# Shaping an antibody interface against an HTH HARE-type domain

The target is a bacterial HTH HARE-type domain-containing protein.

Target sequence: MTLHEAIIKLLKEKGTPMTTTEIANALNENKWYLKKDKSEITPFQIHGRTKNYDKLFRRLGNTVYLVTD

Starting antibody Fv, numbered sequentially along each chain: VH: EVQLVQSGAEVKKPGSSVKVSCKASGGTFRRSRFSWVRQAPGQGLEWMGVINLKWGLINYAQKFQGRVTITADESTSTAYMELSSLRSEDTAVYYCARYLGEIPGESPYYWGQGTLVTVSS VL: NFMLTQPHSVSESPGKTVTISCTRSSGSILPLFLQWYQQRPGSAPTTVIYEGSNRPSGVPDRFSGSIDSSSNSASLTISGLKTEDEADYYCQSQDFNRGREVFGGGTKLTVL

Predicted starting complex, target first:
């Protein structure tokens, strides 16, 4: 699955908005998404991906929301 | 293979409390989300609250805030809902519903058989 | 805060097709959070559609779900209606920002 799909699935699993750090930590633990170089996912990468997918995500500070409001 | 078995029917007096149990089998209990939903006679489904075990989160419907307590016991794989200060309008069938949440396959919600709680003087 | 609005009742003959709507009052309806439940008389609900269009194992393919973003609504479509499909049907979604679940008012399907 892609990184943005993994973020969406994680947000659904928790059922509330999550910080970029919480998302990165959870995805590094569950391994739903793996980078080619197998390096850890960072909060910075979560921020960048959610910014690029602004039809799916909204951010307020470090907190990621789904566009549902 | 996923099953939710609820405790038996209860008759309660106004002002008392009821605690309904929901024993889960299949999947990983500690990764599950359990919602409690009630249905008064002839009425629709009304959401009461949820416990998300993986994330340690509990949310209640505003209507029940202060009267409902949702808990879980991992050692017995059982979720609980307690409703206090019972009134006659709390007469309903109480359901537990489970979302497994543990696997990157999309699991549907599974429903318990329901527990009839009758509140009468 | 939002509501999910369903018709109170629908009816159709065996073998025909019925569509039950579920309209979200504010904010966008998303397939990810959208479920349909069937409740036969005297029984617990069961899931017939999850995440907008997916069928659980054991649910016939004559049950289908869809989302129309332009009308902000979901639809449950049941083709080849059988008398056993006579039930109440509920849509359900999440108020994600509040971590709460929302049920539609339910639709009674009569198969005559």
């Amino acid at each position: 699955m892609t990184l943005h799909e993994a973020i969406i699935k994680l947000l659904k699993e928790k059922g509330t908005p999550m910080t970029t750090t919480e998302i990165a930590n959870a995805l590094n633990e569950n391994k739903w998404y793996l980078k080619k170089d197998k390096s850890e996912i960072t909060p910075f990468q979560i921020h960048g991906r959610t910014k690029n997918y602004d039809k799916l995500f909204r951010r307020l500070g470090n907190t990621v929301y789904l566009v549902t409001d | 293979e996923v099953q939710l078995v609820q405790s038996g029917a209860e008759v309660k007096k106004p002002g008392s409390s009821v605690k309904v149990s929901c024993k889960a089998s299949g999947g990983t209990f500690r990764r599950s989300r359990f919602s409690w939903v009630r249905q008064a006679p002839g009425q629709g489904l009304e959401w009461m609250g949820v416990i998300n075990l993986k994330w340690g989160l509990i949310n209640y419907a505003q209507k029940f805030q202060g009267r409902v307590t949702i808990t879980a016991d991992e050692s017995t794989s059982t979720a609980y809902m307690e409703l206090s200060s019972l009134r006659s309008e709390d007469t309903a069938v109480y359901y537990c519903a489970r979302y497994l949440g543990e696997i990157p396959g999309e699991s549907p919600y599974y429903w318990g058989q329901g527990t009839l709680v009758t509140v009468s003087s | 805060n939002f509501m999910l609005t369903q018709p109170h009742s629908v009816s159709e003959s065996p073998g025909k097709t019925v569509t039950i709507s579920c309209t979200r009052s504010s904010g966008s309806i998303l397939p990810l959070f959208l479920q349909w439940y069937q409740q036969r008389p005297g029984s617990a609900p069961t899931t017939v559609i999850y995440e907008g269009s997916n069928r659980p194992s054991g649910v016939p393919d004559r049950f289908s779900g869809s989302i129309d973003s332009s009308s902000n609504s979901a639809s449950l479509t049941i083709s080849g209606l059988k008398t056993e499909d006579e039930a109440d049907y509920y849509c359900q979604s999440q108020d994600f920002n509040r971590g709460r679940e929302v049920f539609g008012g339910g639709t009674k399907l009569t198969v005559l």

Nothing here was measured in an experiment; structures and binding effects alike are computed predictions.

## CDR-H3 and CDR-L3

Heavy Gly101, in CDR-H3, only grazes target Glu13. What does Gly101→Met do? It is predicted to strengthen binding and is carried forward. Methionine lies against target Lys9 and Lys12, and heavy Arg31 gains a salt bridge to target Glu13, although a few other contacts with Lys12 and Glu13 are lost. A nonpolar side chain probably fills space that glycine leaves empty.

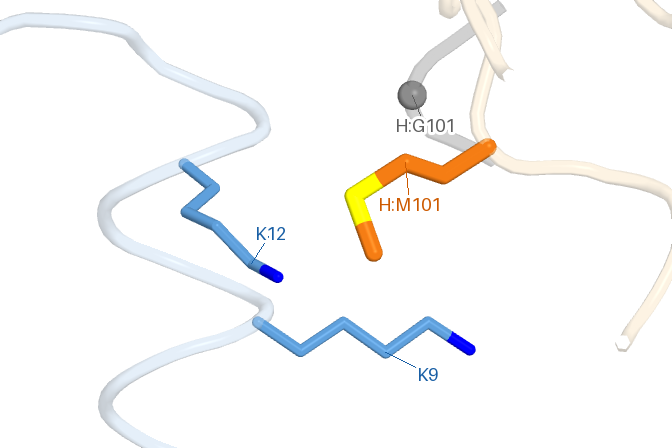
Heavy Gly101→Met beside target Lys9 and Lys12, with the old residue in gray laid onto the new pose, the new side chain in orange and the target in blue. In every panel, a dashed line is a polar contact in that particular model; the text counts only contacts that most of the models share.

Light Gly99, in CDR-L3, brushes target Gly15 and Thr16. How does Gly99→Ala compare with the best design so far? The prediction is weaker binding, so glycine stays. Alanine makes the same faint contacts, which leave the loss unexplained.

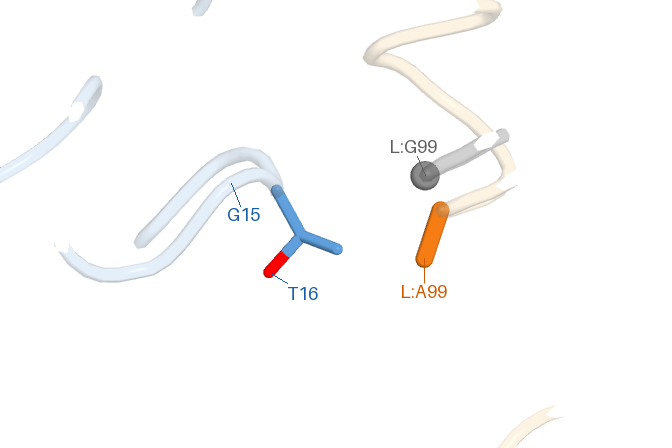
Light Gly99→Ala beside target Gly15 and Thr16.

## CDR-H2 and the surface around target Lys14

Heavy Trp55 rests on target Lys14, Met18 and Ala26. What follows from Trp55→Glu? This mutation is predicted to weaken binding greatly and is dropped. The complex can no longer be modelled reliably. A charge that could pair with lysine seems a poor substitute for a broad ring covering nonpolar surface.

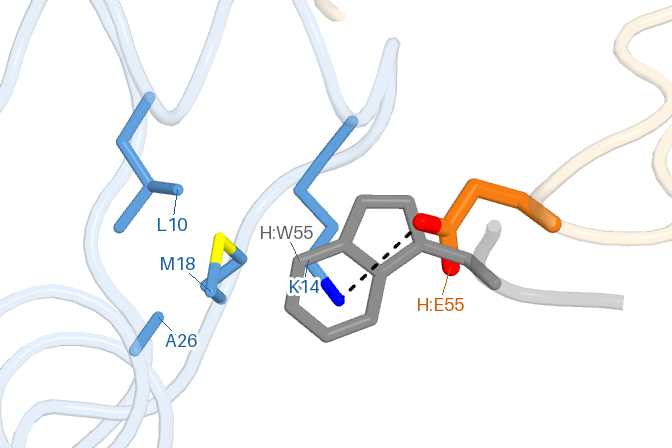
Heavy Trp55→Glu with target Leu10, Lys14, Met18 and Ala26.

Heavy Asn52 hydrogen-bonds to the backbone of target Glu13 and Lys14. What about Asn52→Arg? Predicted binding hardly changes, and asparagine remains. Arginine keeps the bond to Lys14 and leans on target Lys14 and Thr16, which may compensate for the lost bond to Glu13.

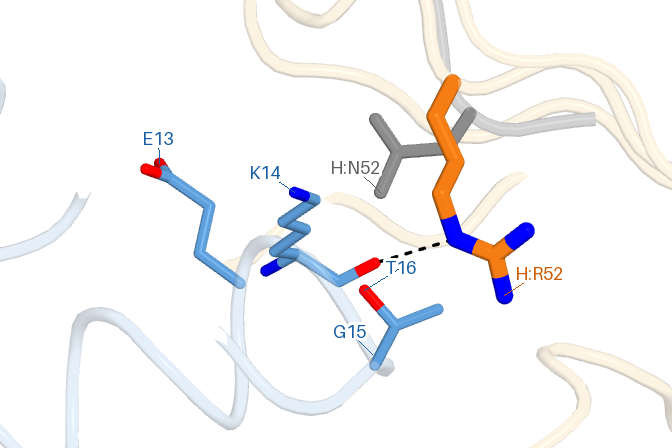
Heavy Asn52→Arg with target Glu13, Lys14, Gly15 and Thr16.

And heavy Asn52→Asp, facing that same backbone? Binding is predicted to weaken sharply, and the mutation is set aside with no trustworthy structure to inspect. Asparagine and arginine can both donate hydrogen bonds to backbone carbonyls, whereas charged aspartate cannot, which plausibly accounts for the difference.

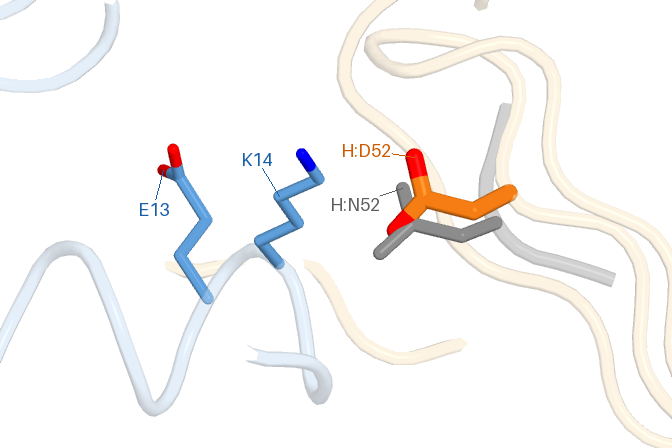
Heavy Asn52→Asp with target Glu13 and Lys14.

While heavy Trp55 covers target Lys14, Met18 and Ala26, light Leu30 in CDR-L1 touches target Thr68. How does heavy Trp55→Tyr / light Leu30→Asp fare? The pair is predicted to weaken binding, and neither is kept. Tyrosine reaches Lys14 and Met18 but misses Ala26, aspartate finds no lasting partner, and heavy Met101 leaves target Lys12. Reduced packing is the likely cause, but the trial cannot separate the two mutations.

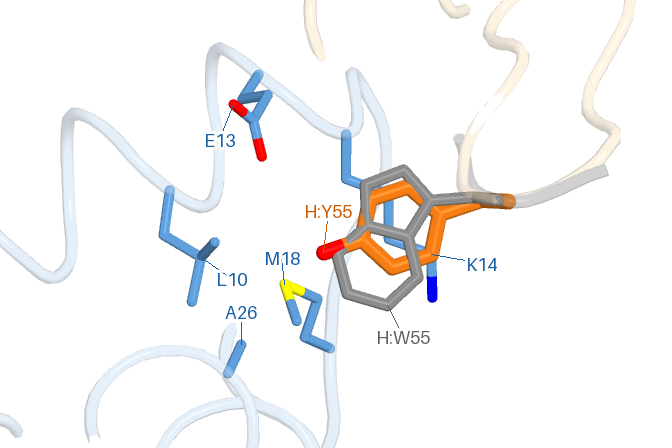
Heavy Trp55→Tyr with target Leu10, Glu13, Lys14, Met18 and Ala26.

What does heavy Trp55→Leu do on that same patch? A large weakening of binding is predicted, so tryptophan stays. No dependable pose emerges. Nonpolar character alone appears insufficient, and the size and flat shape of the ring probably matter.

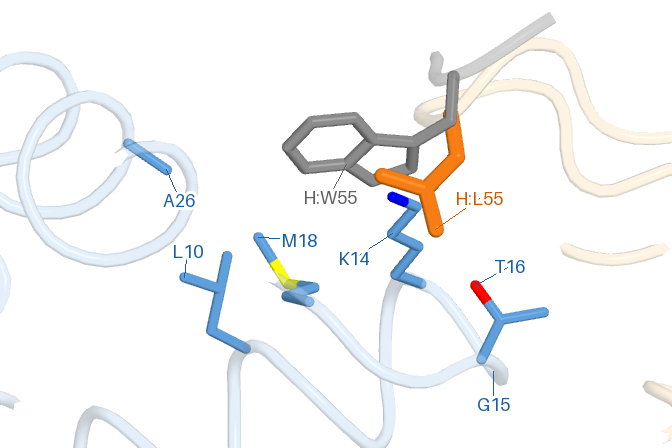
Heavy Trp55→Leu, laid onto the earlier design's pose, with target residues including Lys14, Met18 and Ala26.

## Around target Lys12 and Glu13

Light Glu51, in CDR-L2, forms a salt bridge with target Lys12. What comes of Glu51→Trp? It is predicted to weaken binding and is discarded. Tryptophan lies against Lys12, while several heavy-chain contacts rearrange, with Arg31 and Arg33 losing their bonds to target Glu13. The new packing apparently fails to repay the lost polar interactions.

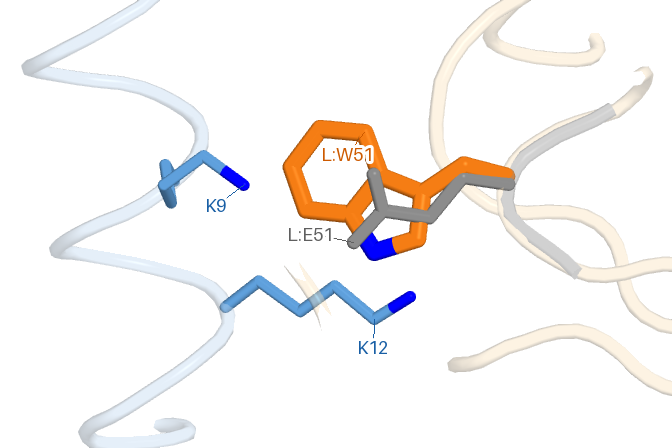
Light Glu51→Trp near target Lys9 and Lys12, with the old binder laid onto the new pose.

Heavy Tyr99, in CDR-H3, scarcely reaches target Lys12 and Glu13. Where does Tyr99→Lys leave the design? Predicted binding is about level with the best design so far, which stands. Lysine makes no persistent contact, despite the nearby glutamate, and gains and losses elsewhere in the heavy chain may cancel.

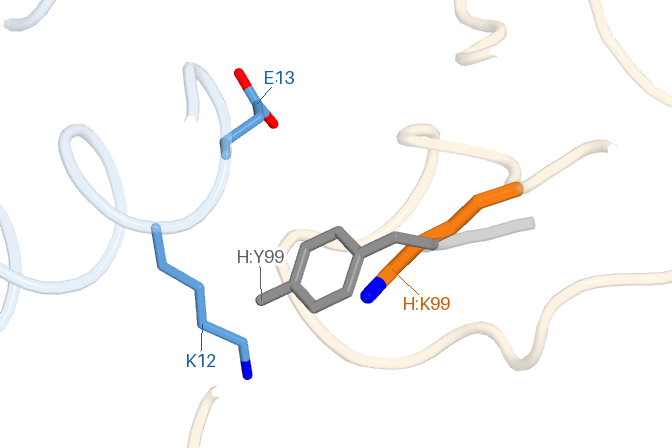
Heavy Tyr99→Lys with target Lys12 and Glu13.

Starting from the same loose contact, what does heavy Tyr99→Trp do? This mutation is predicted to strengthen binding and joins the design. The larger ring presses on target Lys12 and Glu13, probably closing a gap that tyrosine and lysine leave open. Heavy Trp55 adds packing with target Leu10 and a hydrogen bond to Glu13, although heavy Arg31 loses its salt bridge and heavy Met101 leaves target Lys9 and Lys12.

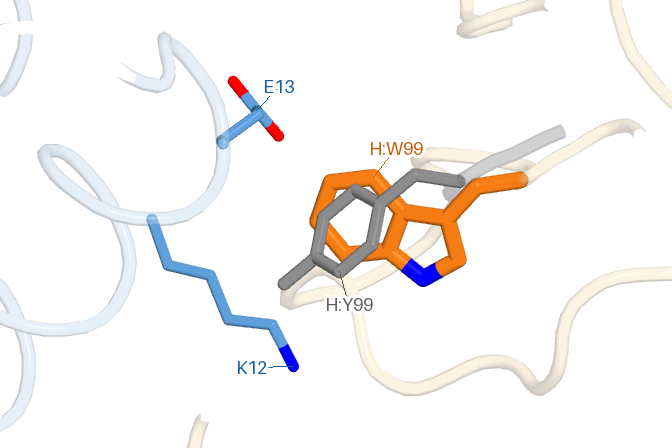
Heavy Tyr99→Trp with target Lys12 and Glu13.

Heavy Met101 now sits against target Glu13. What would you expect from Met101→Lys? Predicted binding weakens, and methionine is retained. Lysine touches target Trp32 instead of pairing with Glu13, and heavy Trp55 loses target Leu10. This position seems to prefer nonpolar packing, even beside an acidic residue.

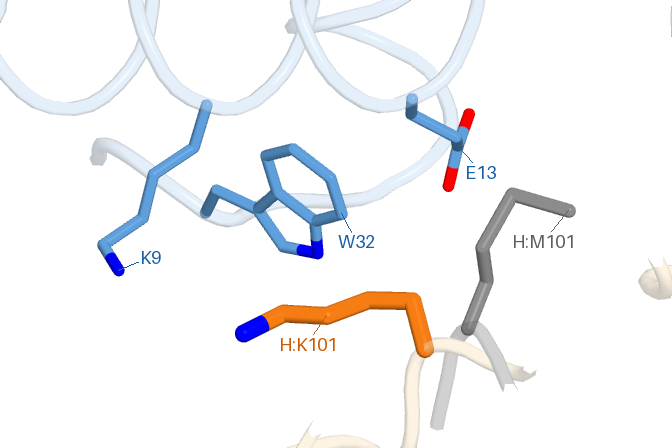
Heavy Met101→Lys with target Lys9, Glu13 and Trp32.

## The light-chain loops and neighboring CDR-H3

Light Phe96, in CDR-L3, contacts target Leu11, Gly15, Thr16, Pro17 and Leu66. How does Phe96→Ser turn out? It is predicted to strengthen binding and is adopted. The serine backbone hydrogen-bonds to that of target Thr16. Light Gln94 gains a bond to the backbone of target Lys12, and light Phe33 and Asn97 reach target Ile8 and Tyr65, respectively, while light Ser28 loses its bond to target Thr68. The bulky ring may have kept its neighbors from settling against the target.

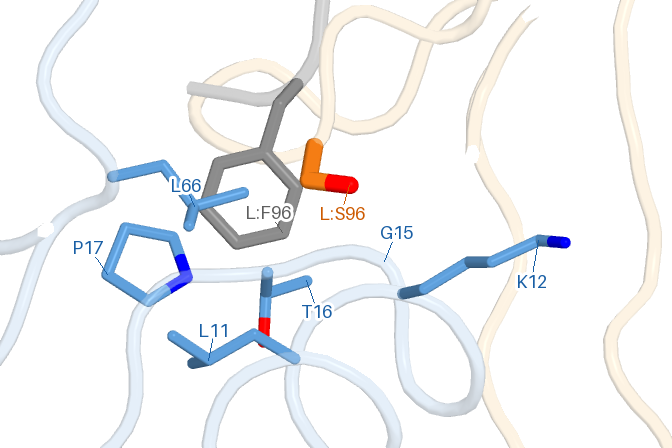
Light Phe96→Ser with target Leu11, Lys12, Gly15, Thr16, Pro17 and Leu66.

Back at heavy Met101, still against target Glu13, what does Met101→Ile change? Binding is predicted to stay much the same, so methionine remains. Isoleucine makes the same contact, suggesting that either nonpolar shape serves.

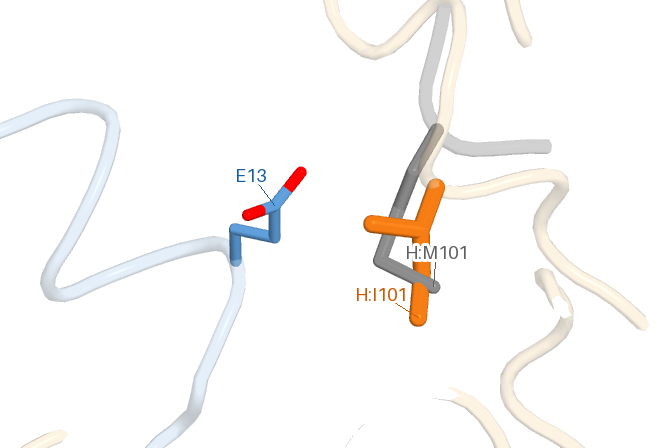
Heavy Met101→Ile with target Glu13.

Heavy Gly105, in CDR-H3, has no stable target contact, and light Ser96 has its backbone bond to target Thr16. What results from heavy Gly105→Pro / light Ser96→Ile? Together they are predicted to strengthen binding, and both go forward. Isoleucine nestles against target Leu11, Gly15, Thr16 and Leu66, while proline makes no consistent contact here. Light Gln94 adds a hydrogen bond to target Lys12, and light Gly99 loses one to target Gly15. Isoleucine may restore packing without phenylalanine's bulk, and proline may stiffen its loop, but neither can be credited alone.

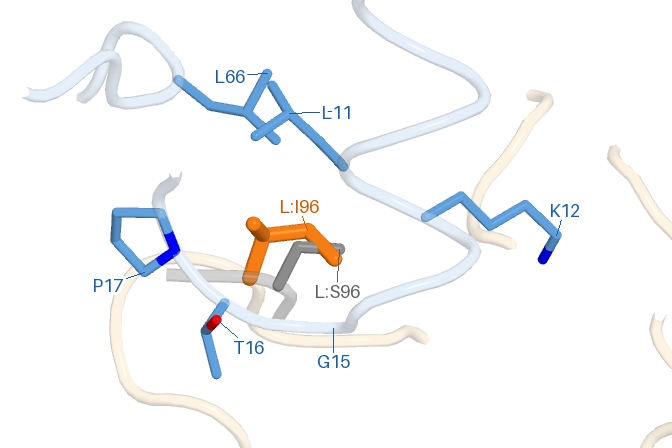
Light Ser96→Ile with target Leu11, Lys12, Gly15, Thr16, Pro17 and Leu66.

Light Leu32, in CDR-L1, touches target Ile8 and Lys12, and its backbone hydrogen-bonds to that lysine. What is the effect of Leu32→Trp? Stronger binding is predicted, and the mutation is kept. Tryptophan preserves the hydrogen bond and spans target Ile8 and Leu56, while light Gln94 takes up packing against Lys12. The wider ring likely covers this nonpolar patch more fully.

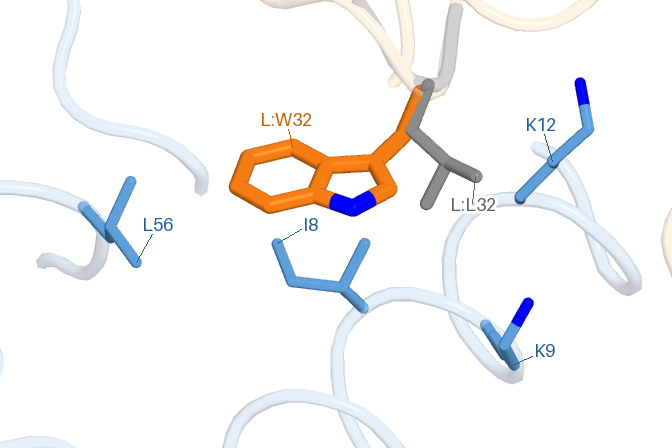
Light Leu32→Trp with target Ile8, Lys9, Lys12 and Leu56.

## The whole interface

The best design overall carries heavy Tyr99→Trp / Gly101→Met / Gly105→Pro and light Leu32→Trp / Phe96→Ile. It is predicted to bind far more strongly than the starting design, and its interface is modelled with confidence.

Final sequence: VH: EVQLVQSGAEVKKPGSSVKVSCKASGGTFRRSRFSWVRQAPGQGLEWMGVINLKWGLINYAQKFQGRVTITADESTSTAYMELSSLRSEDTAVYYCARWLMEIPPESPYYWGQGTLVTVSS VL: NFMLTQPHSVSESPGKTVTISCTRSSGSILPWFLQWYQQRPGSAPTTVIYEGSNRPSGVPDRFSGSIDSSSNSASLTISGLKTEDEADYYCQSQDINRGREVFGGGTKLTVL

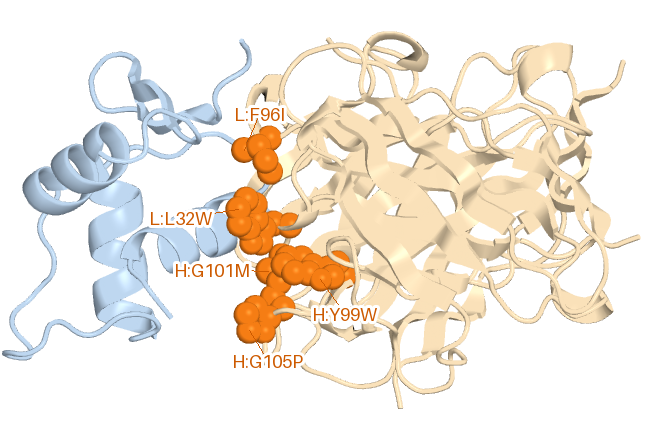
The final complex, with the target in pale blue, the binder in pale orange and side chains that differ from the start as orange spheres.

So what does this target want from a binder? The predictions favor enclosing the helix end at target Lys12, Glu13 and Lys14 and covering the nonpolar patches beside it. That means tryptophan at heavy 55, heavy 99 and light 32, methionine or isoleucine at heavy 101, and a hydrogen-bond donor at heavy 52. Near target Lys12, light Gln94 supplies hydrogen bonds, and glutamate is preferred to tryptophan at light 51, although its salt bridge is absent from the final model. Light 96 does better with something smaller than phenylalanine, and best with isoleucine accompanied by heavy Pro105.

The predictions argue most strongly against glutamate or leucine at heavy 55 and aspartate at heavy 52. They also disfavor lysine at heavy 101 and alanine at light 99. Although the site is rich in charge, none of the trials that introduce a charged side chain improves predicted binding, whereas well-fitted packing repeatedly accompanies the gains.